Mutating a minibinder against a class D beta-lactamase

The target is a class D beta-lactamase from Flavobacteriaceae, from an enzyme family that hydrolyses beta-lactam antibiotics. Its site consists of a short exposed strand, the flanking loops and a nearby helix. All structures and binding effects described here are computed rather than measured.

The target sequence, possibly one domain of the protein, is: MKYVLLFLFLGFFNTQAQSYLDYYFKANNINGAIVIYNENKDEWLFSTEVEPFSNTPAAAHFHLWQALVGLEEKVFKIDVKEKLMWDGVKRSFFDERKPEWNADTNLIDAIKNKNDWYFDRLQNYLPQESYLSNIKKSTFFKEIKNNELQYFWNYAALTNPNSMILFLKELKEGKLPFNKQSQQFVYNQLLKDEKLAIHTATTNYLGKRIDWTVGVYLKQSKPIYFSLRTYTSLETTELDDYERRKNLIISQIFDVLNY

The starting binder, a 78-residue minibinder, is: MDSVRFRAEFDDGDEDVDVDFDPTDEQLEEALALAEEARDRGAIFTVERPDGTTYLVNLKENYPDPLRYLRDIVRRLR

This is the structural model for those sequences.
């Protein structure tokens, strides 16, 4: 019995031929990791063993959880005519002007534009205990506090590539601890067409730019989930070329897997 | 005749106060009374423009001049 388990364990370790996925990161000169869950085969693929489980800020991915909280608590509404008032504080993203952040807005546009102040406003409309309770319901986002960030980092969240896949799967299936219609609404905001749902997020963390691309590929009979996280130095990276190389990683991996 | 509609969303039914864009102090005082009741009962408080655009009003801030605050909201939504 013990030797059978040992052989299965060694066989499991040998199936980590996922090292061929890490090749595409090296080939494109990008640091990062990808996790893929192919529900058609009940198959998990990891480009590396450790990094897919290491936590970094969720950035705009956390807006999806906050949207569910806001809808459940009736602070946010689905109707595009239901808005929050801009506070008059001008905001930028990595020194890029964001006029869409500097105006009154609604939930749909806040999700689309990744508008941090919209979701941070939950703290103004909920009792602190209720807000914290809703944040702590998650097994996918680990709460942190960061006194060095101006608006949303008091209750900022960490996540990892593996957890993001589990979150997307439960969101799509309506299995999160929220109203099912709200989950369907939030999932629908990620749809680019009938074959693809995507959500991206970007932040600065420990002196590096962190970029996320997570999604659900729907071309096959069951979904294929993917979660890409990359890192780069803001000082040494040509951003247009970096964005092109990130997109190549996803397409090259999907091609070699025949997706 | 242009006005905004302040609304408190109570569990046992919504209550409204209409306030003209050039409001009287009496109109603002009625809206303030509704806002304070909404805050005390933990209800959602909103203001709606004639075109149906609706804004959530922040009830948690301590307002040194609450009538001026409501007047500024009405002016902004004109």

The binder's fourth strand pairs with the target backbone at K81 and K83, while its second helix lies against target M85. Each trial mutates the best design so far, called the baseline, which stays in place until a variant improves on it.

The first trial changes Y to K at position 55, in the binder's fourth strand. Against the baseline, the variant loses heavily on predicted affinity. Y55 rests against target K83, M85 and D104, whereas the lysine variant has no reliable placement. Lysine could in principle pair with D104, but it gives up the broad ring and brings a positive charge near K83.

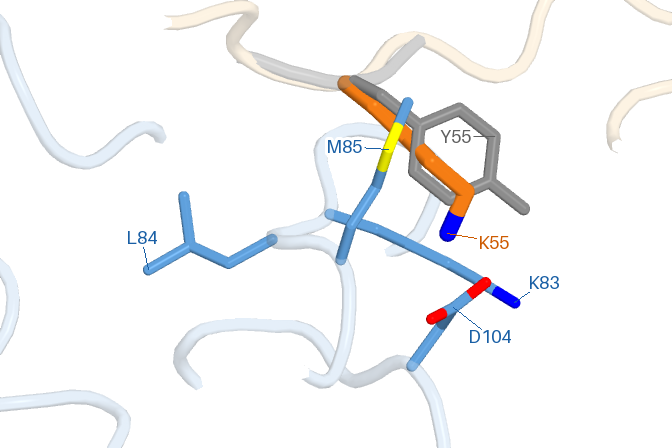
Y55K overlaid on the baseline pose near target K83, M85 and D104, with the old side chain gray, the new one orange and target residues blue. In every panel, a dashed line is a polar contact in that particular model; the description keeps to bonds found in a majority of the models.

The next trial puts L in place of Y at position 55. The predicted result is much poorer binding. The model cannot settle on a pose, which suggests that a shorter, branched hydrophobe is no substitute for tyrosine against target K83, M85 and D104.

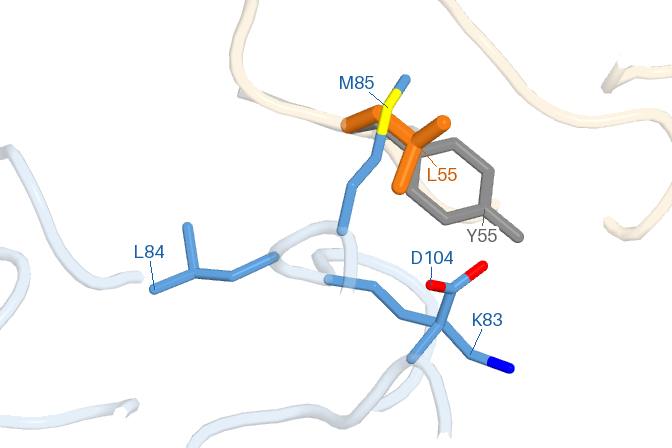
Y55L overlaid on the baseline pose near target K83, M85 and D104.

With N to E at position 58, in a binder loop, the modelled complex is likely no different in strength from the baseline. N58 touches target Y125. Glutamate keeps that contact and also lies against and hydrogen-bonds to N124, but an exposed hydrogen bond competes with water and may add little.

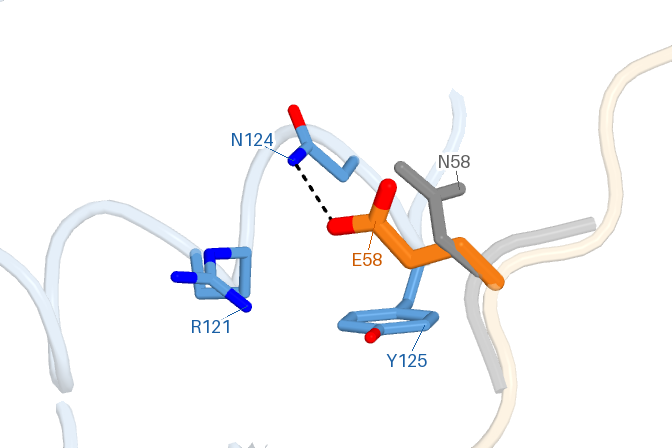
N58E with target R121, N124 and Y125.

Upon changing N to F at position 58, the complex is predicted to form about as readily. The ring meets target N124 as well as Y125. Since an acid and an aromatic both pass here, the position appears tolerant in this baseline.

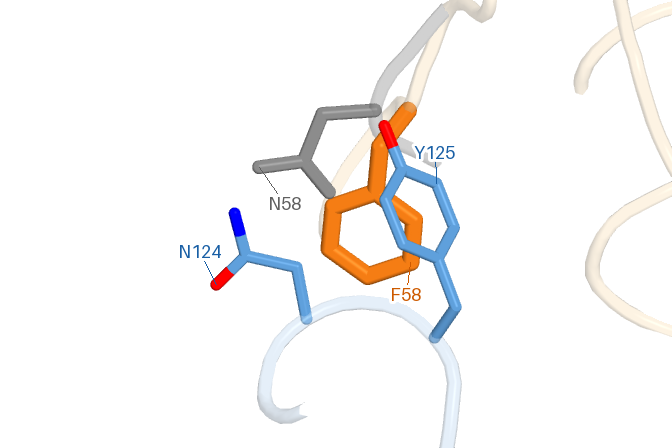
N58F with target N124 and Y125.

Another trial changes Y to F at position 55. The variant falls far behind the baseline on predicted affinity. Only the hydroxyl is removed, yet no dependable pose remains. That group may suit the polar surroundings of target K83 and D104, although the modelled contacts show no hydrogen bond to account for its importance.

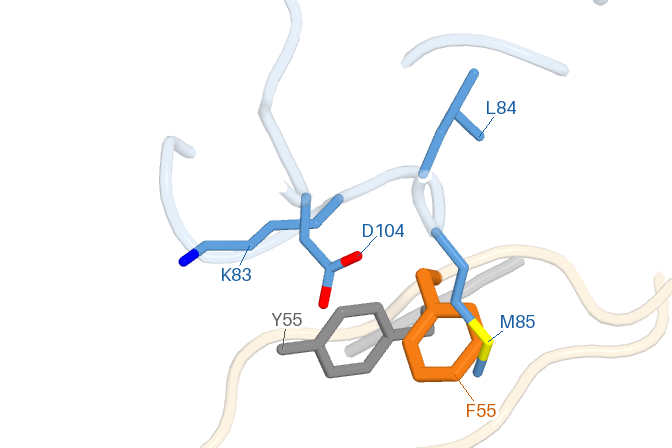
Y55F overlaid on the baseline pose near target K83, M85 and D104.

For T to D at position 54, also in the fourth strand, the computed outcome is far weaker binding. T54 makes backbone hydrogen bonds with target K81 and K83 and leans on E82, while the variant's placement is uncertain. Aspartate favors strands less than threonine does and would put an acid beside E82, and either effect could upset the pairing.

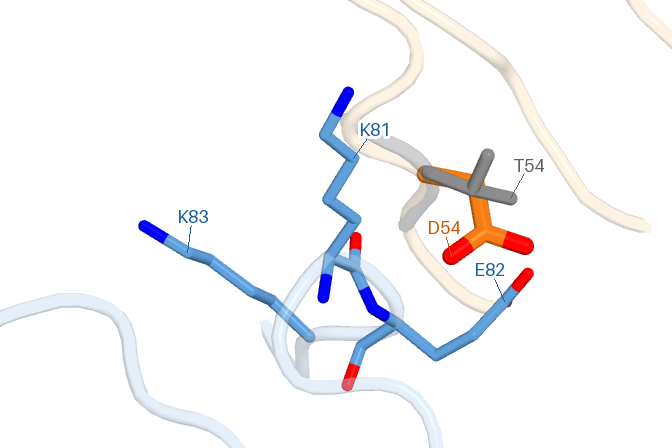
T54D overlaid on the baseline pose near target K81, E82 and K83.

With R to E at position 76, in the second helix, the predicted complex is likely much looser than the baseline. R76 lies on target M85, hydrogen-bonds to the W86 backbone and forms a salt bridge with D104. The variant finds no convincing pose, plausibly because glutamate cannot donate that hydrogen bond and would repel D104.

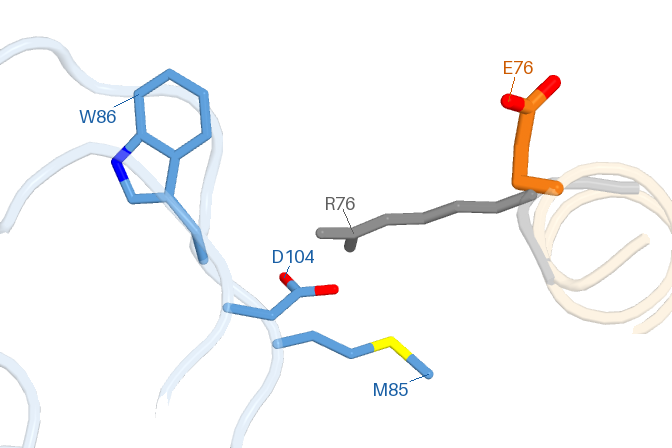
R76E overlaid on the baseline pose near target M85, W86 and D104.

Upon changing E to P at position 9, in the first strand, the complex is expected to form about as readily. The salt bridge to target K77 disappears, as does the contact of binder I44 with target V75. Both therefore seem dispensable.

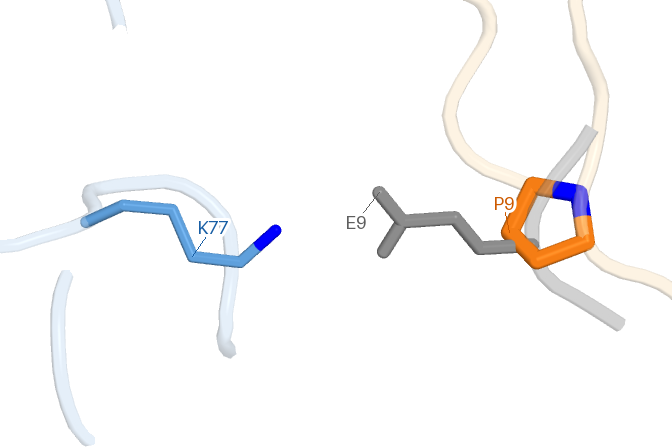
E9P with target K77.

The next trial combines Y to N at position 55 with K to L at loop position 60. Against the baseline, the variant loses badly on predicted affinity. Y55 had met target K83, M85 and D104, and K60 had touched N124, but now no pose is trustworthy. Earlier results make tyrosine's removal the likelier cause, though the two mutations are not separated.

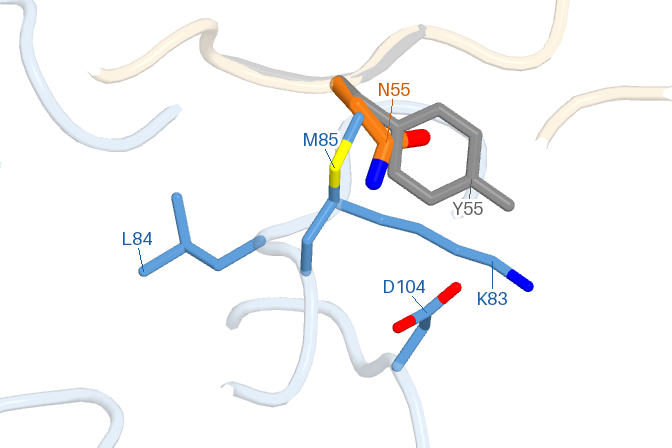
Y55N overlaid on the baseline pose near target K83, M85 and D104.

For K to R at position 60 together with L to Q at position 77, in the second helix, the prediction is poorer binding. The baseline residues touch target N124 and M85 respectively, and the variant cannot be placed with confidence. Arginine keeps the charge, while glutamine offers methionine a more polar partner, but neither can be singled out.

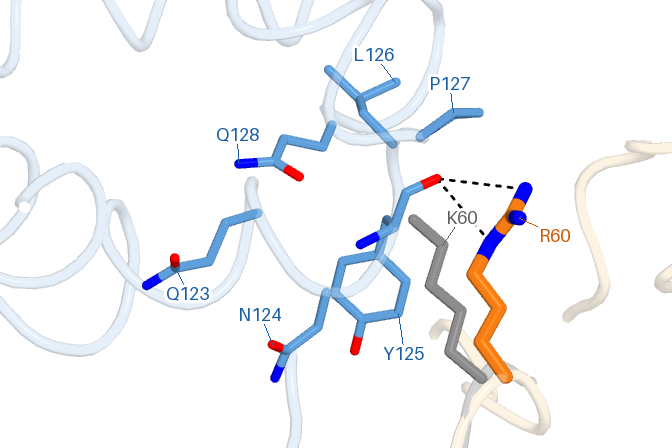
K60R with target Q123, N124, Y125 and their neighbors.

With G to R at position 52 and L to K at position 56, both in the fourth strand, the modelled complex is likely far looser. G52 only grazes target K81, but L56 pairs with the K83 backbone and nestles against L84 and Y125. No reliable pose survives. A charge on that hydrophobic patch could be responsible, as could an arginine near K81.

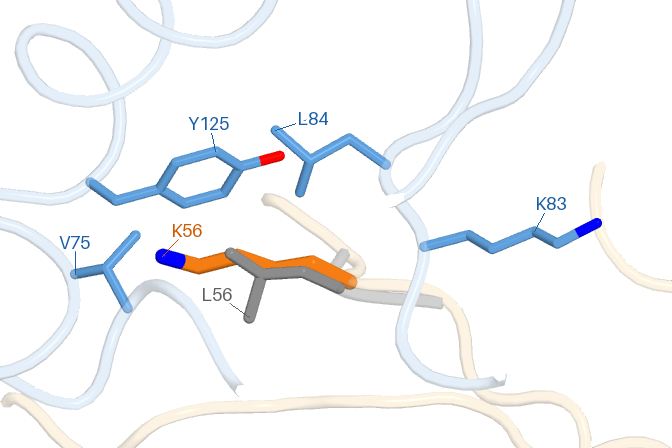
L56K overlaid on the baseline pose near target V75, K83, L84 and Y125.

Upon changing Y to Q at position 55, the complex is predicted to form much less readily. Again the pose is unresolved. Glutamine offers polarity without a ring and phenylalanine a ring without polarity, so the surface of target K83, M85 and D104 seems to call for both.

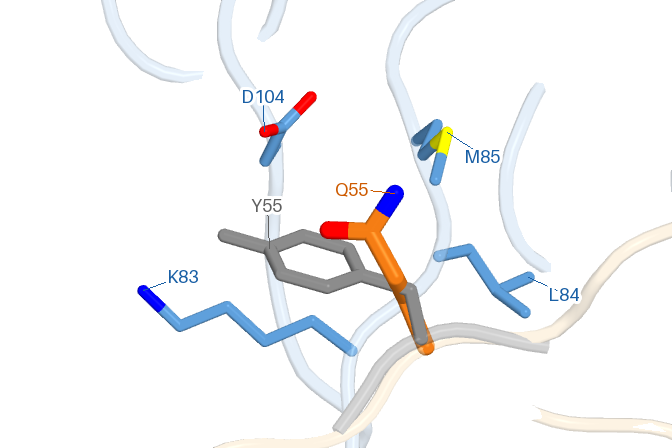
Y55Q overlaid on the baseline pose near target K83, M85 and D104.

Another trial changes R to K at position 49, in the third strand. The variant wins on predicted affinity and becomes the baseline. Neither residue touches the target consistently, but binder K60 gains a hydrogen bond to the backbone of target Q123. Any benefit is presumably indirect.

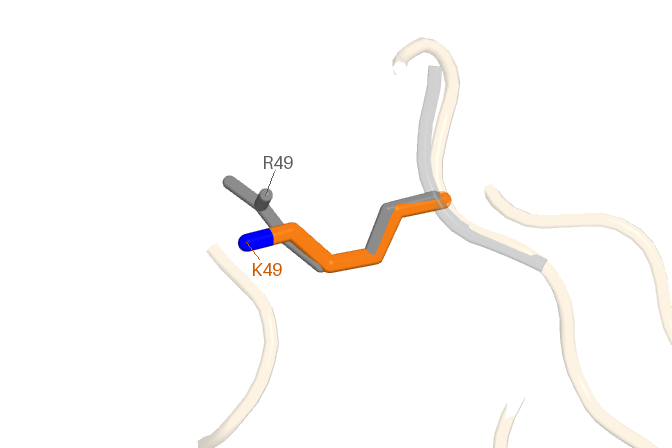
R49K, with no target residue close enough to draw.

For T to W at position 54 with L to M at position 77, the computed outcome is much poorer binding. The baseline has T54 against target K81, E82 and K83 and L77 against M85, whereas the variant has no credible pose. A bulky indole may crowd the strand pairing, but methionine's share is unknown.

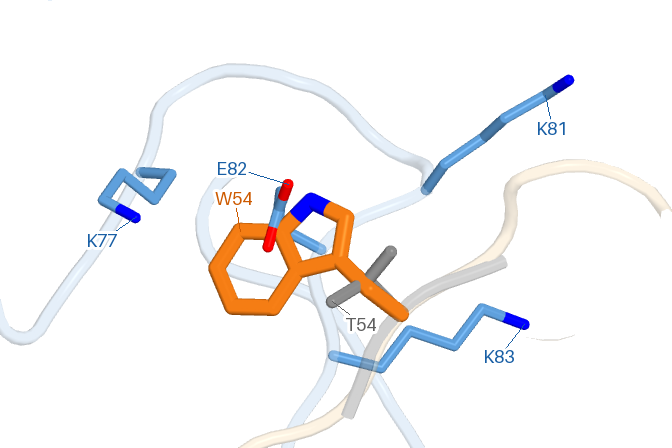
T54W overlaid on the baseline pose near target K77, K81, E82 and K83.

With I to L at position 44, in a loop, the predicted complex is likely tighter, and the mutation is carried forward. Isoleucine touches target K74 and V75, while leucine turns to Y125. Binder N58 leaves Y125, meets R121 and hydrogen-bonds to N124, and the E9–K77 salt bridge and K60–Q123 hydrogen bond are lost. Leucine branches farther from the backbone, which may give it a better fit against the aromatic ring.

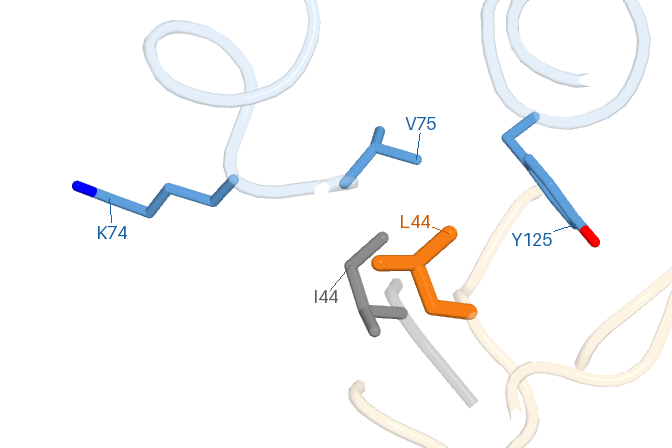
I44L with target K74, V75 and Y125.

Upon changing N to Q at position 58, the complex is expected to form less readily. Glutamine hydrogen-bonds to the backbone of target N124 and trades R121 for Y125. Binder L44, K60 and I73 lose their contacts with Y125, N124 and M85 respectively, although the E9 salt bridge returns. Since larger residues were tolerated earlier, the cost may come from competing with the new L44 for Y125.

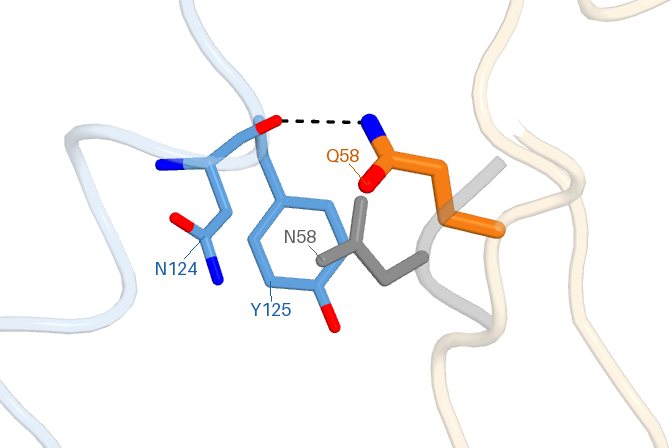
N58Q with target N124 and Y125, the old binder overlaid on the new pose.

The next trial pairs L to Y at position 56 with K to H at position 60. Against the baseline, the variant loses on predicted affinity. The binder docks differently: Y56 abandons target K83, L84 and Y125 for Q123, Q128, W153 and a backbone hydrogen bond to N124, while H60 meets V89 instead of N124. Tyrosine may be too large for leucine's niche, but histidine could also contribute.

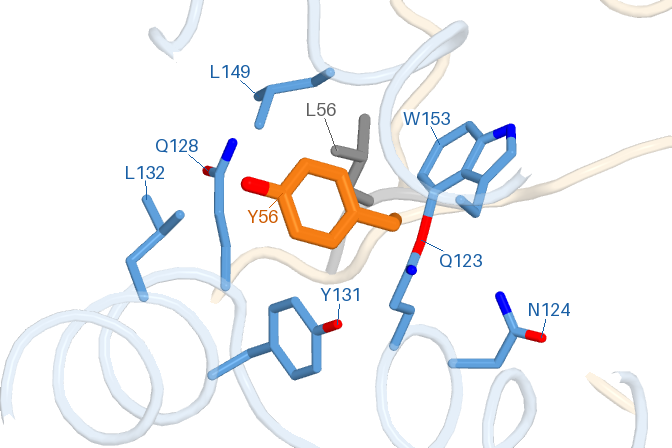
L56Y with target Q123, N124, Q128 and W153, the old binder overlaid on the new pose.

For E to V at position 15, in the second strand, with Y to R at loop position 63, the prediction is improved binding, and both enter the baseline. Neither position makes lasting target contact before or after. Binder L56 gains a backbone hydrogen bond with target M85, while L77 loses touch with M85. The extended strand pairing may help, but the contacts do not reveal how either mutation produces it.

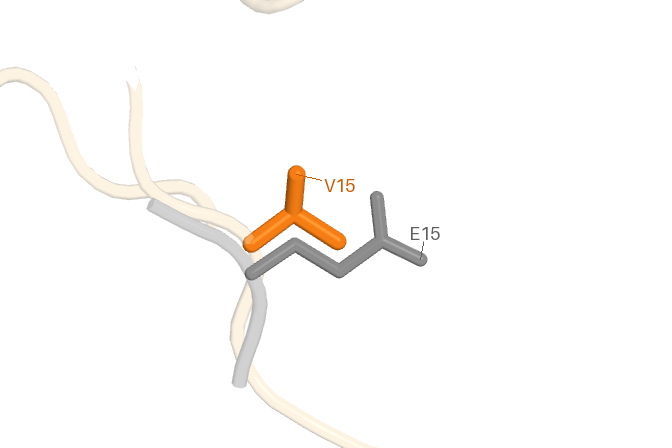
E15V, with no target residue close enough to draw.

The best design overall carries E15V, I44L, R49K and Y63R. It has a confidently modelled interface and is predicted to bind far better than the start.

Its sequence is: MDSVRFRAEFDDGDVDVDVDFDPTDEQLEEALALAEEARDRGALFTVEKPDGTTYLVNLKENRPDPLRYLRDIVRRLR

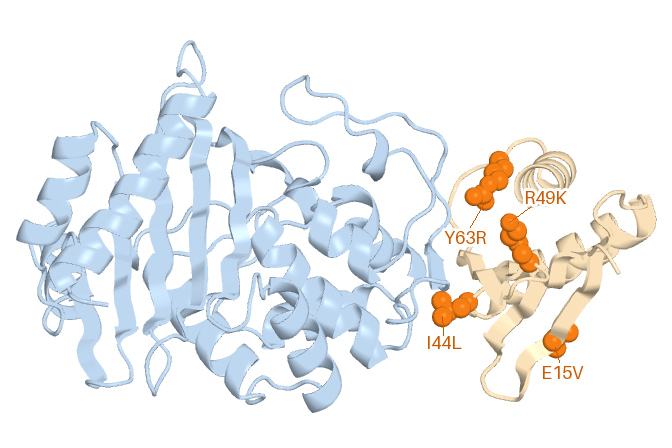
The final complex, with the target pale blue, the binder pale orange and the mutated side chains as orange spheres.

For this target, the predictions favor a binder strand that pairs with the backbone of target K81, K83 and M85. Along it they favor a compact, strand-forming threonine at position 54, tyrosine specifically at 55, and a medium-sized hydrophobe such as leucine at 56 against target L84 and Y125. Leucine at 44 also covers Y125, and alongside it asparagine at 58 suits target R121 and N124. On the helix, I73 rests on target M85, and position 76 appears to need a positive charge for target D104.

The predictions argue against replacing Y55, putting an acid at 54 or 76, or using glutamine at 58 beside L44. Bulk at 54 and charge or bulk at 56 also look risky, though these appear only in paired mutations. The peripheral salt bridge from position 9 seems optional, and mutations away from the interface can improve predicted binding without touching the target.